# Shaping a nanobody against a heme NO-binding domain

The surface this nanobody covers is mostly helical, with neighboring strands and loops, and mixes hydrophobic side chains with charged and polar ones. It belongs to a heme NO-binding domain-containing protein from Alteromonadaceae.

Target sequence: MKGIIFQKLEMFVEQTWSEELWDELLLECNPKSGGAYTANALYDDNEFFQLVTSLCEKQGLEMVAAQRAFGQWLFAELLKMTPHDISGYTTTFSFLEAVENIVHVEVLKIHQDAVLPSFEFLEHSETHMKMVYRSPRQLCYFCEGLIEALAKHLNENISVRQIECEHEGHERCVLQLDRL

Starting nanobody: DVQLVESGGGLVQPGGSLRLSCAASGRTKGIEITGWFRQAPGKEREFVVAINLVGFEYDAVSLEGRFTISRDNAKNTVYLQINSLRPEDTAVYYCASSREVSVYEIRTDGGYDYWGQGTLVTVSS

Folding the sequences together gives this model.
């Protein structure tokens, strides 16, 4: 996982709760990084999950809720970081299809050995979409939060739910998206 | 236990505005979501709006953005701002919260564990 995600996790915890809570998470987890993350460096995914697990225990949150909330919060940060015009994508469904094509094509040109999350679209209409999420990171609830925030940014009312979940022992997450 | 106390209801004229408050007390740590429901005379209780721990809002599709939710974490209080009030907005307004809510139940009363007693809003004709 890239260090920028850990830097954003730090911001999320500090803005939502406190700097003191972030320091407590680092002290308890004692991550190999020491809590010093460089944006473009790669770090162990387990380090991220340990920090989020400690957060959940200290705040009485479920992992699902924490992941979804972080995804919803992170979308606004990612939007600030992108200099490029996404106004050409006026629907959530069109954006999601474009992201799969763009990310896979561009990343594989640069990093031929990269292991990438993948999205496959099983069903698509004007009112619903069924998509498959496959990733070694198992971040399905985080992905849900990002999609919910994207939909809200585009002024759409979209319900996102999992009908198969990796956290429940399935090999993949199948997301059902419905326009409300 | 979490206790929720609504306030700010009353009689208002059409086109007016009203701000409802929901003060939470007790064991409030870990509350993931707080929402507003309403029940008009002779109708089922219906979802209005909710806000989660990071300020993400879940709106009812049919309410046209006249209802705005906000949170003051220092006061453990959630607010409902109702603008451009209409006679059909006459209802008892309930605050509800939960530590866990399925994404499929955020807009249903069955998804919420803690409930206030309600505050009456009457919009004159």

Numbering runs sequentially along each chain, without an antibody scheme. Complexes are modeled, so every structure and binding outcome is predicted rather than measured. Each candidate is built from, and compared with, the best design so far, called the reference. Substitutions are always in the binder.

## L53W/V54T/F56Y/Y104S

In CDR2, L53 rests on target W17, L61 and A69, V54 on F12 and A69, and F56 on Q72, E148, A149 and K152. In CDR3, Y104 contacts target R161 and the Q162 backbone.

This variant's predicted grip is far looser than before. No reliable pose emerges, so no single substitution can be blamed.

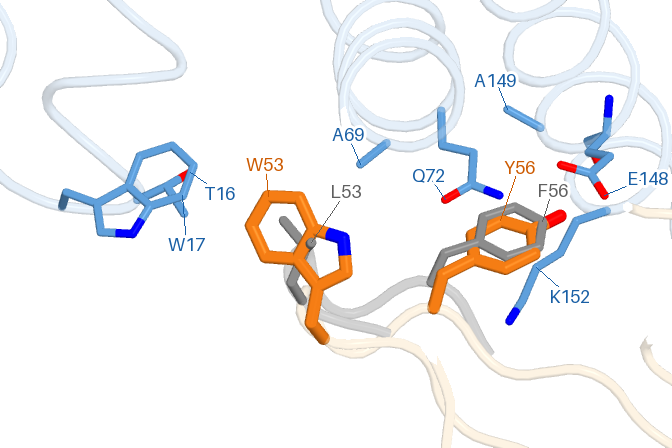
L53W and F56Y near target W17, A69, Q72 and K152, with old side chains gray, new ones orange and target residues blue. Dashes in these pictures mark polar contacts in a single prediction; some don't hold up in repeat predictions, and the text doesn't count them.

## F56W

Here only F56 changes, the ring lying against target Q72, E148, A149 and K152.

Once F56W is introduced, the predicted interaction weakens sharply. The model cannot place the binder confidently, suggesting that the larger indole does not fit.

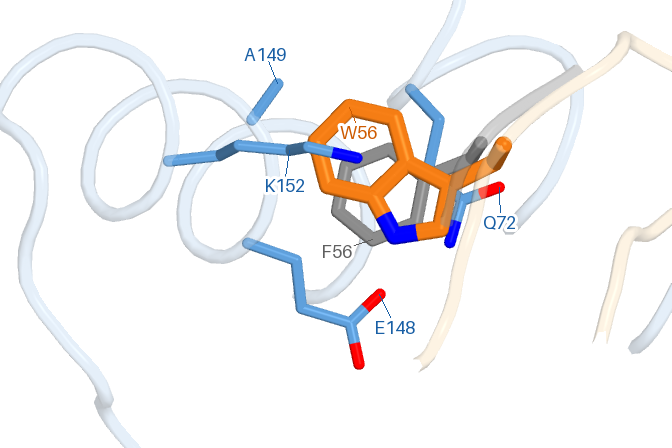
F56W with target Q72, E148, A149 and K152.

## R99Y

R99, in CDR3, has no consistent contact with the target.

When R99Y is applied, binding should strengthen, and this candidate becomes the reference. Y99 only grazes target E62 and A65, but binder Y58 gains packing and a hydrogen bond with E148, and the V101 backbone bonds to R68. Binder K29 and L53 lose some contacts. The benefit may be indirect, through a reseating of the loops.

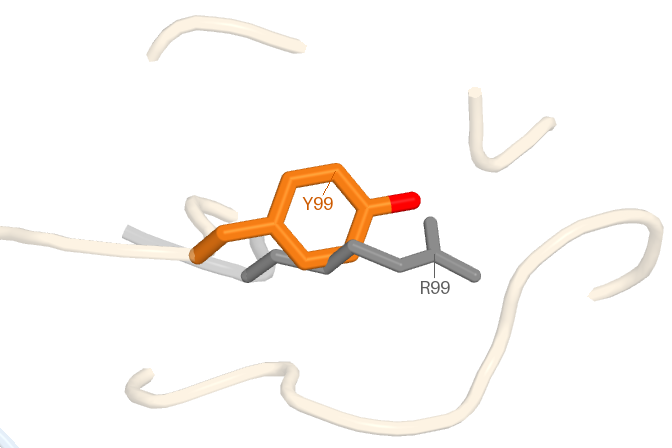
R99Y, with no target residue close enough to draw.

## N52H/S102M/V103I/R107Q

N52, in CDR2, hydrogen-bonds to target Q72. In CDR3, S102 brushes target R68, V103 lies against R68, E144 and E148, and R107 against L180.

Predicted binding after these substitutions is greatly reduced. Added bulk may crowd the interface, but without a dependable pose the cause stays open.

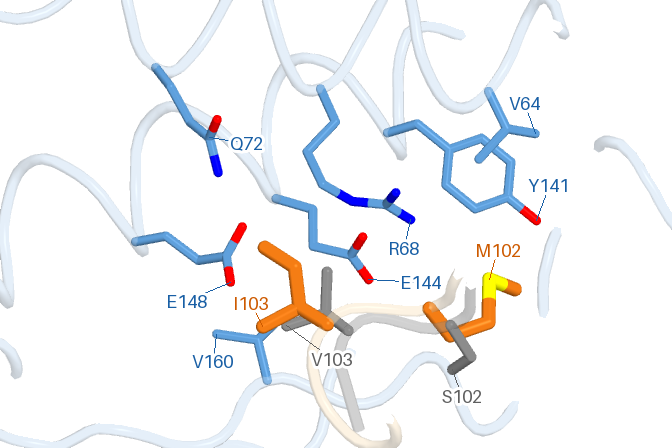
V103I and S102M laid onto the reference pose, near target R68, E144 and E148.

## N52L/F56Q/Y99F/Y104D

N52 bonds to target Q72, F56 sits between Q72 and K152, Y99 skims E62 and A65, and Y104 leans on R161.

The binder bearing these substitutions is predicted to stick far worse than the reference. Its placement is uncertain. Losing the F56 ring and the N52 amide could both contribute.

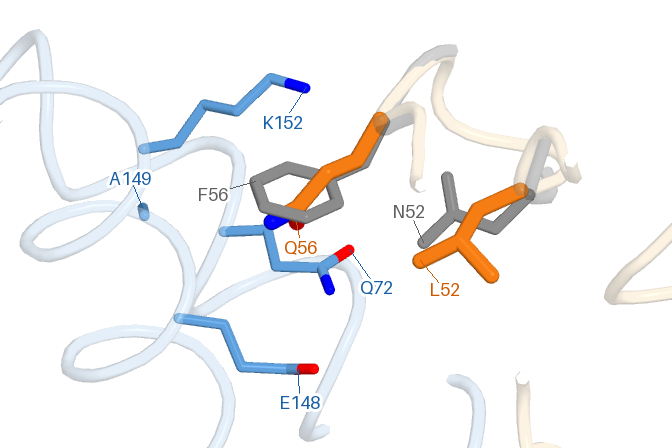
F56Q and N52L laid onto the reference pose, near target Q72, E148, A149 and K152.

## Y58Q

Y58, in CDR2, hydrogen-bonds to target Q72 and E148 and packs against the latter.

Y58Q greatly weakens predicted binding. Q58 holds no lasting contact, and binder R107 leaves target L180. Glutamine can form hydrogen bonds, but probably lacks the reach and rigid packing surface that let tyrosine bridge these residues.

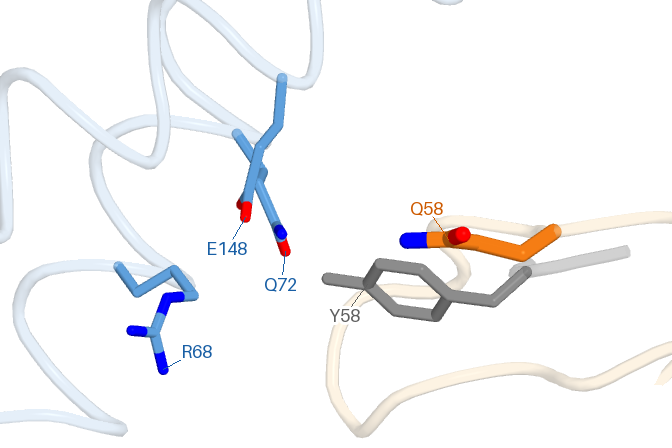
Y58Q with target R68, Q72 and E148.

## R107S

R107 lies against target L180.

The R107S variant's predicted grip is looser than before. Serine makes no stable contact, binder E32 loses its salt bridge to target R68, and Y58 loses E148. Arginine's long side chain may brace the wider interface.

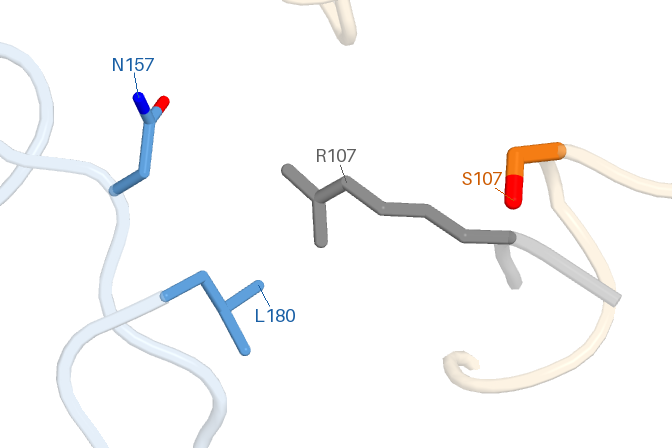
R107S with target N157 and L180.

## V54I

V54 sits on target F12 and A69.

Once V54I is introduced, the predicted interaction strengthens, giving a new reference. I54 keeps those partners and also reaches Q72 and W73, although binder D59 loses its salt bridge to K152. The extra carbon probably fills a hydrophobic hollow more completely.

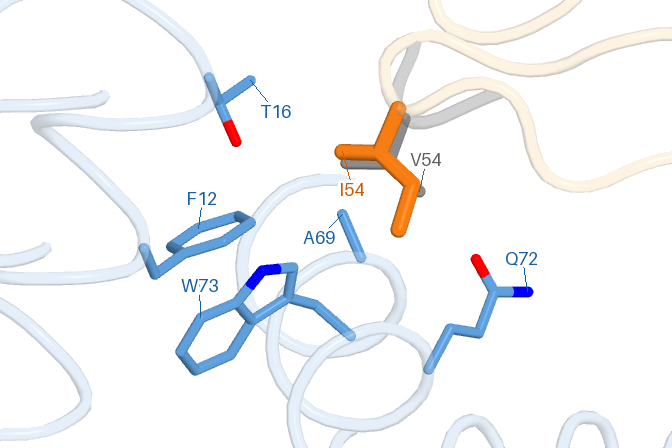
V54I with target F12, A69, Q72 and W73.

## K29E/E57T/V103S/I106V

In this reference, K29 of CDR1 contacts target Q59 and the K58 backbone. The backbone of E57, in CDR2, bonds to target K152. V103 lies against R68, E144 and E148, while I106 has no regular partner.

When these substitutions are applied, binding should strengthen, and all are carried forward. T57 adds a side-chain hydrogen bond to K152. S103 packs against E144, E148 and V160, bonding to E148 and the V160 backbone. E29 only brushes Q59, and V106 stays clear. Binder D59 regains its salt bridge, and E100 meets target V64. The new hydroxyls plausibly suit this polar surface, but neither is tested alone.

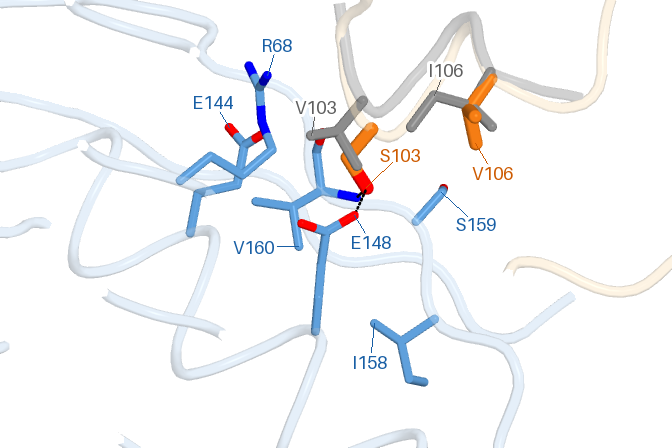
V103S and I106V with target R68, E144, E148 and V160.

## E32A/I54V/V101A/R107Y

E32, in CDR1, touches target A65 and forms a salt bridge with R68. I54 fills the hollow by F12 and W73, the V101 backbone bonds to R68, and R107 contacts N157 and L180.

Predicted binding after these substitutions is greatly reduced. A101 keeps its backbone bond and Y107 still meets L180, but the R68 salt bridge, the N157 bond from position 107 and the packing on W73 disappear. These losses probably add up.

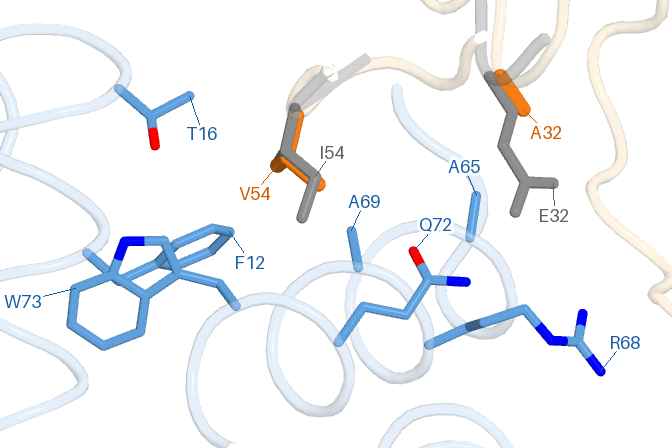
I54V and E32A with target F12, A65, R68 and W73.

## N52V

N52 hydrogen-bonds to target Q72.

The binder bearing N52V is predicted to stick worse than the reference. Valine only grazes Q72, while binder L53 loses target A69 and S103 loses E144. With no polar group, valine cannot replace a bond that probably helps position CDR2.

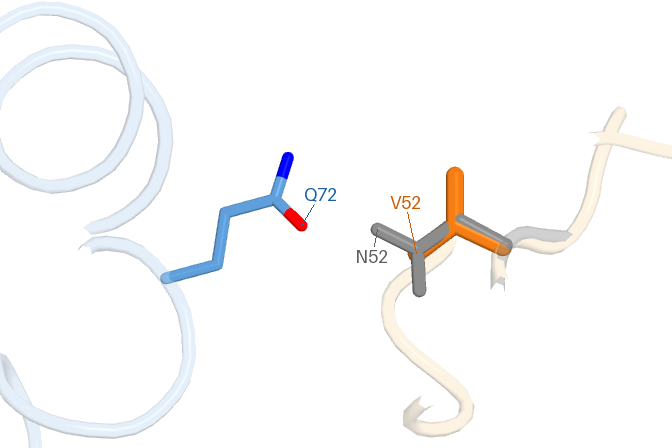
N52V with target Q72.

## E32A/L53I/I54V/V101N

E32 pairs with target R68, which also binds the V101 backbone. L53 covers W17, L61 and A69, and I54 extends from F12 to W73.

This combination weakens predicted binding. I53 keeps leucine's partners and N101 adds packing on R68, but A32 cannot form the salt bridge and V54 falls short of Q72 and W73. Those losses are the likeliest explanation.

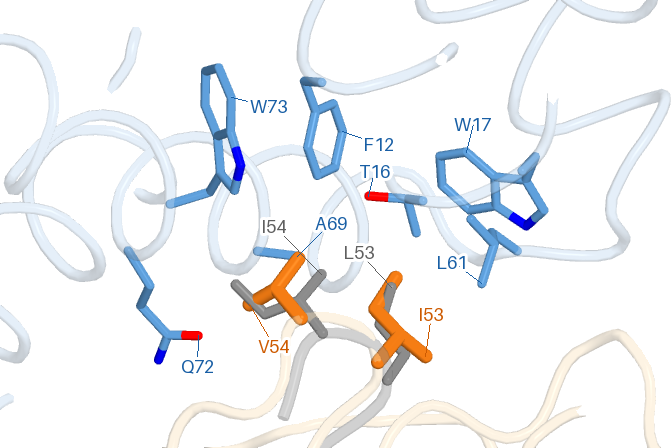
I54V and L53I with target F12, W17, L61, A69 and W73.

## E100N

E100, in CDR3, packs against target E62 and V64, placing like charges close together.

The E100N variant's predicted grip is about as tight as before, so the reference stays. N100 hydrogen-bonds to E62 and R68 but loses V64. Relief of repulsion may be offset by lost packing.

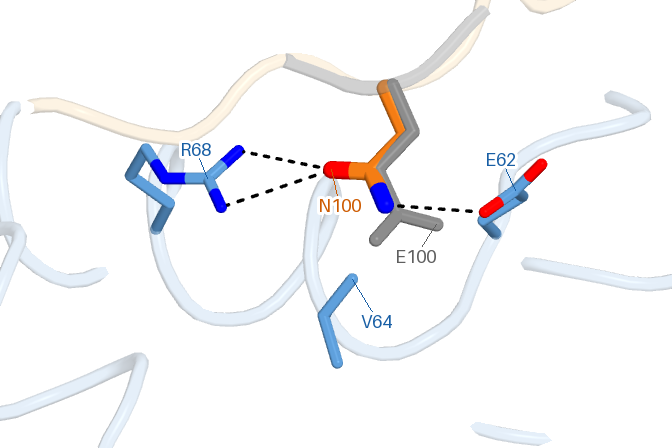
E100N with target E62, V64 and R68.

## E29D/N52L/I54L/S103N

E29 brushes target Q59, N52 bonds to Q72, I54 sits by F12 and W73, and S103 bonds to E148 and the V160 backbone.

Once these substitutions are introduced, the predicted interaction weakens sharply. N103 preserves serine's hydrogen bonds, but D29 loses contact and L52 cannot bond to Q72. L54 shifts toward W17, away from F12 and W73, while binder L53 loses W17 and A69. Disturbed CDR2 packing is a plausible cause.

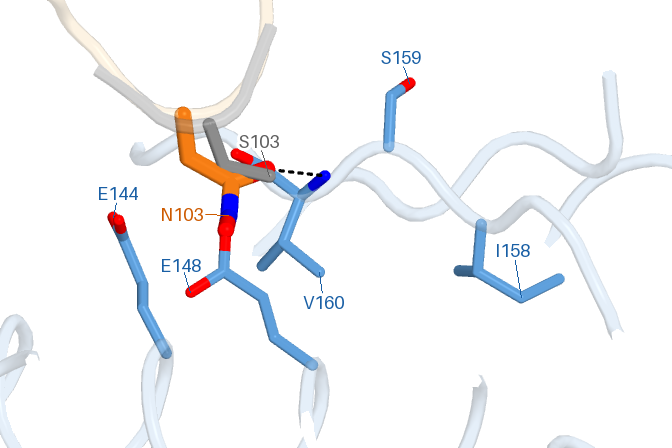
S103N with target E144, E148 and V160.

## G30T/F56Y/E100Y/R107D

G30, in CDR1, skims target Q59, G60 and L61. F56 lies between Q72 and K152, E100 meets E62 and V64, and R107 contacts N157 and L180.

When these substitutions are applied, binding should weaken greatly. T30 remains peripheral, Y100 rests on V64 and A65, and Y56 keeps its partners while bonding to the E148 backbone. However, D107 loses contact and binder Y58 lets go of E148. This echoes R107S, though the contributions cannot be separated.

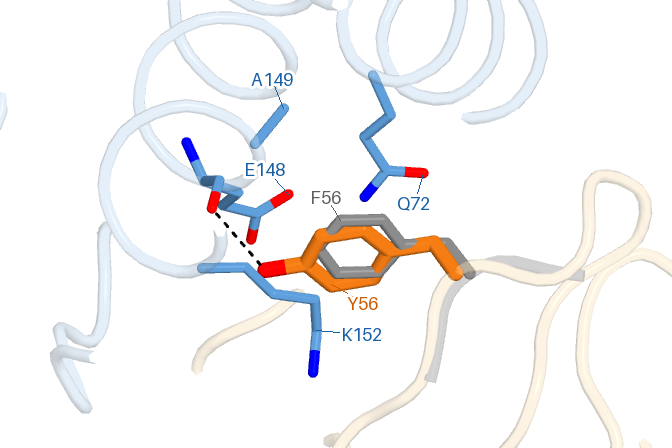
F56Y with target Q72, E148, A149 and K152.

## N52H/I54M/S103D/Y104S

N52 bonds to target Q72, I54 occupies the F12 hollow, S103 lies by E144, E148 and V160, and Y104 rests on R161.

Predicted binding after these substitutions is greatly reduced, and no trustworthy pose is found. Aspartate at 103 would face target glutamates, making repulsion one possible cause.

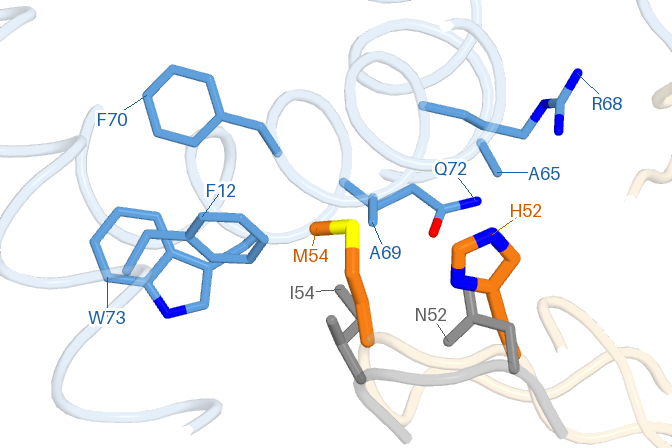
I54M and N52H laid onto the reference pose, near target F12, A69, Q72 and W73.

## Y104T

Y104 leans on target R161.

The binder bearing Y104T is predicted to stick about as well as the reference, which is retained. Threonine still packs against R161, although binder S103 loses E144. This contact apparently needs no aromatic ring.

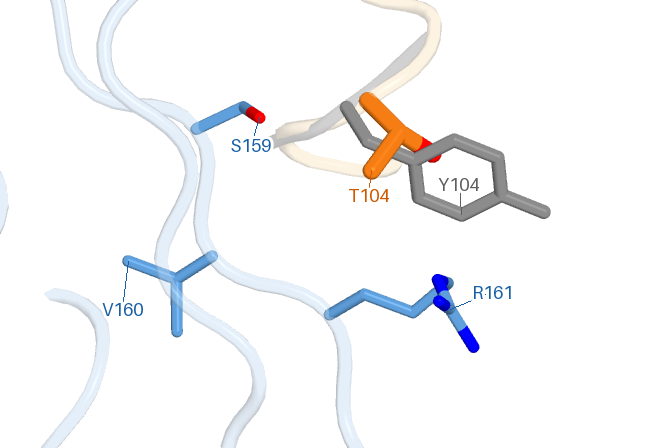
Y104T with target S159, V160 and R161.

## S103Y

S103 nestles against target E144, E148 and V160, bonding to E148 and the V160 backbone.

S103Y greatly weakens predicted binding. Tyrosine lies against A65 and R68 instead, while binder E32 loses its salt bridge and Y58 loses E148. The ring is probably too large for serine's niche and disrupts neighboring contacts.

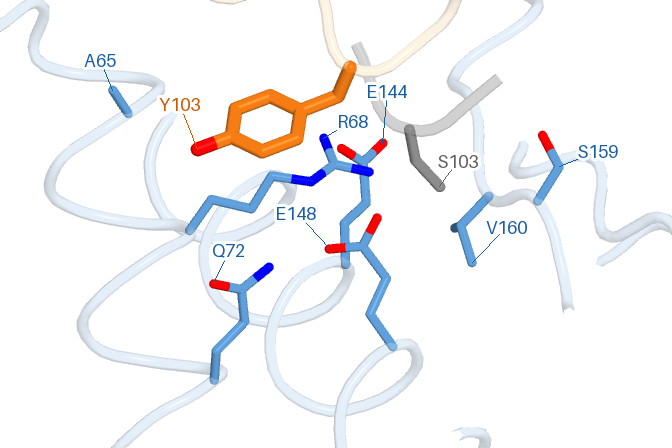
S103Y with target A65, R68, E144, E148 and V160.

## What this target wants

The best design carries K29E/V54I/E57T/R99Y/V103S/I106V. Its modeled interface is confident, and it is predicted to bind far better than the starting nanobody.

Final sequence: DVQLVESGGGLVQPGGSLRLSCAASGRTEGIEITGWFRQAPGKEREFVVAINLIGFTYDAVSLEGRFTISRDNAKNTVYLQINSLRPEDTAVYYCASSYEVSSYEVRTDGGYDYWGQGTLVTVSS

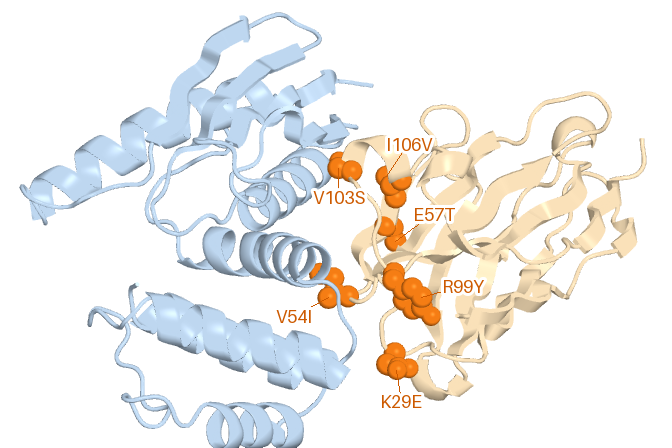
The final complex, target pale blue and binder pale orange, with side chains that differ from the start as orange spheres.

The predictions favor a hydrophobic center in CDR2: L53 on target W17 and L61, isoleucine at 54 reaching F12 and W73, and phenylalanine at 56 between Q72 and K152. Around it they favor precise polar contacts, with the N52 amide bonding to target Q72 and the Y58 hydroxyl bridging Q72 and E148.

In CDR3, they favor tyrosine over arginine at 99, a small polar residue at 103 and the long arginine at 107. Support for S103, for T57 beside target K152 and for the E32 salt bridge to R68 comes partly or wholly from combined substitutions. Positions 100 and 104 tolerate asparagine and threonine, respectively.

The changes to avoid, according to these models, are a larger ring at 56, an aromatic residue at 103, a nonpolar residue at 52, and shorter side chains at 54, 58 or 107.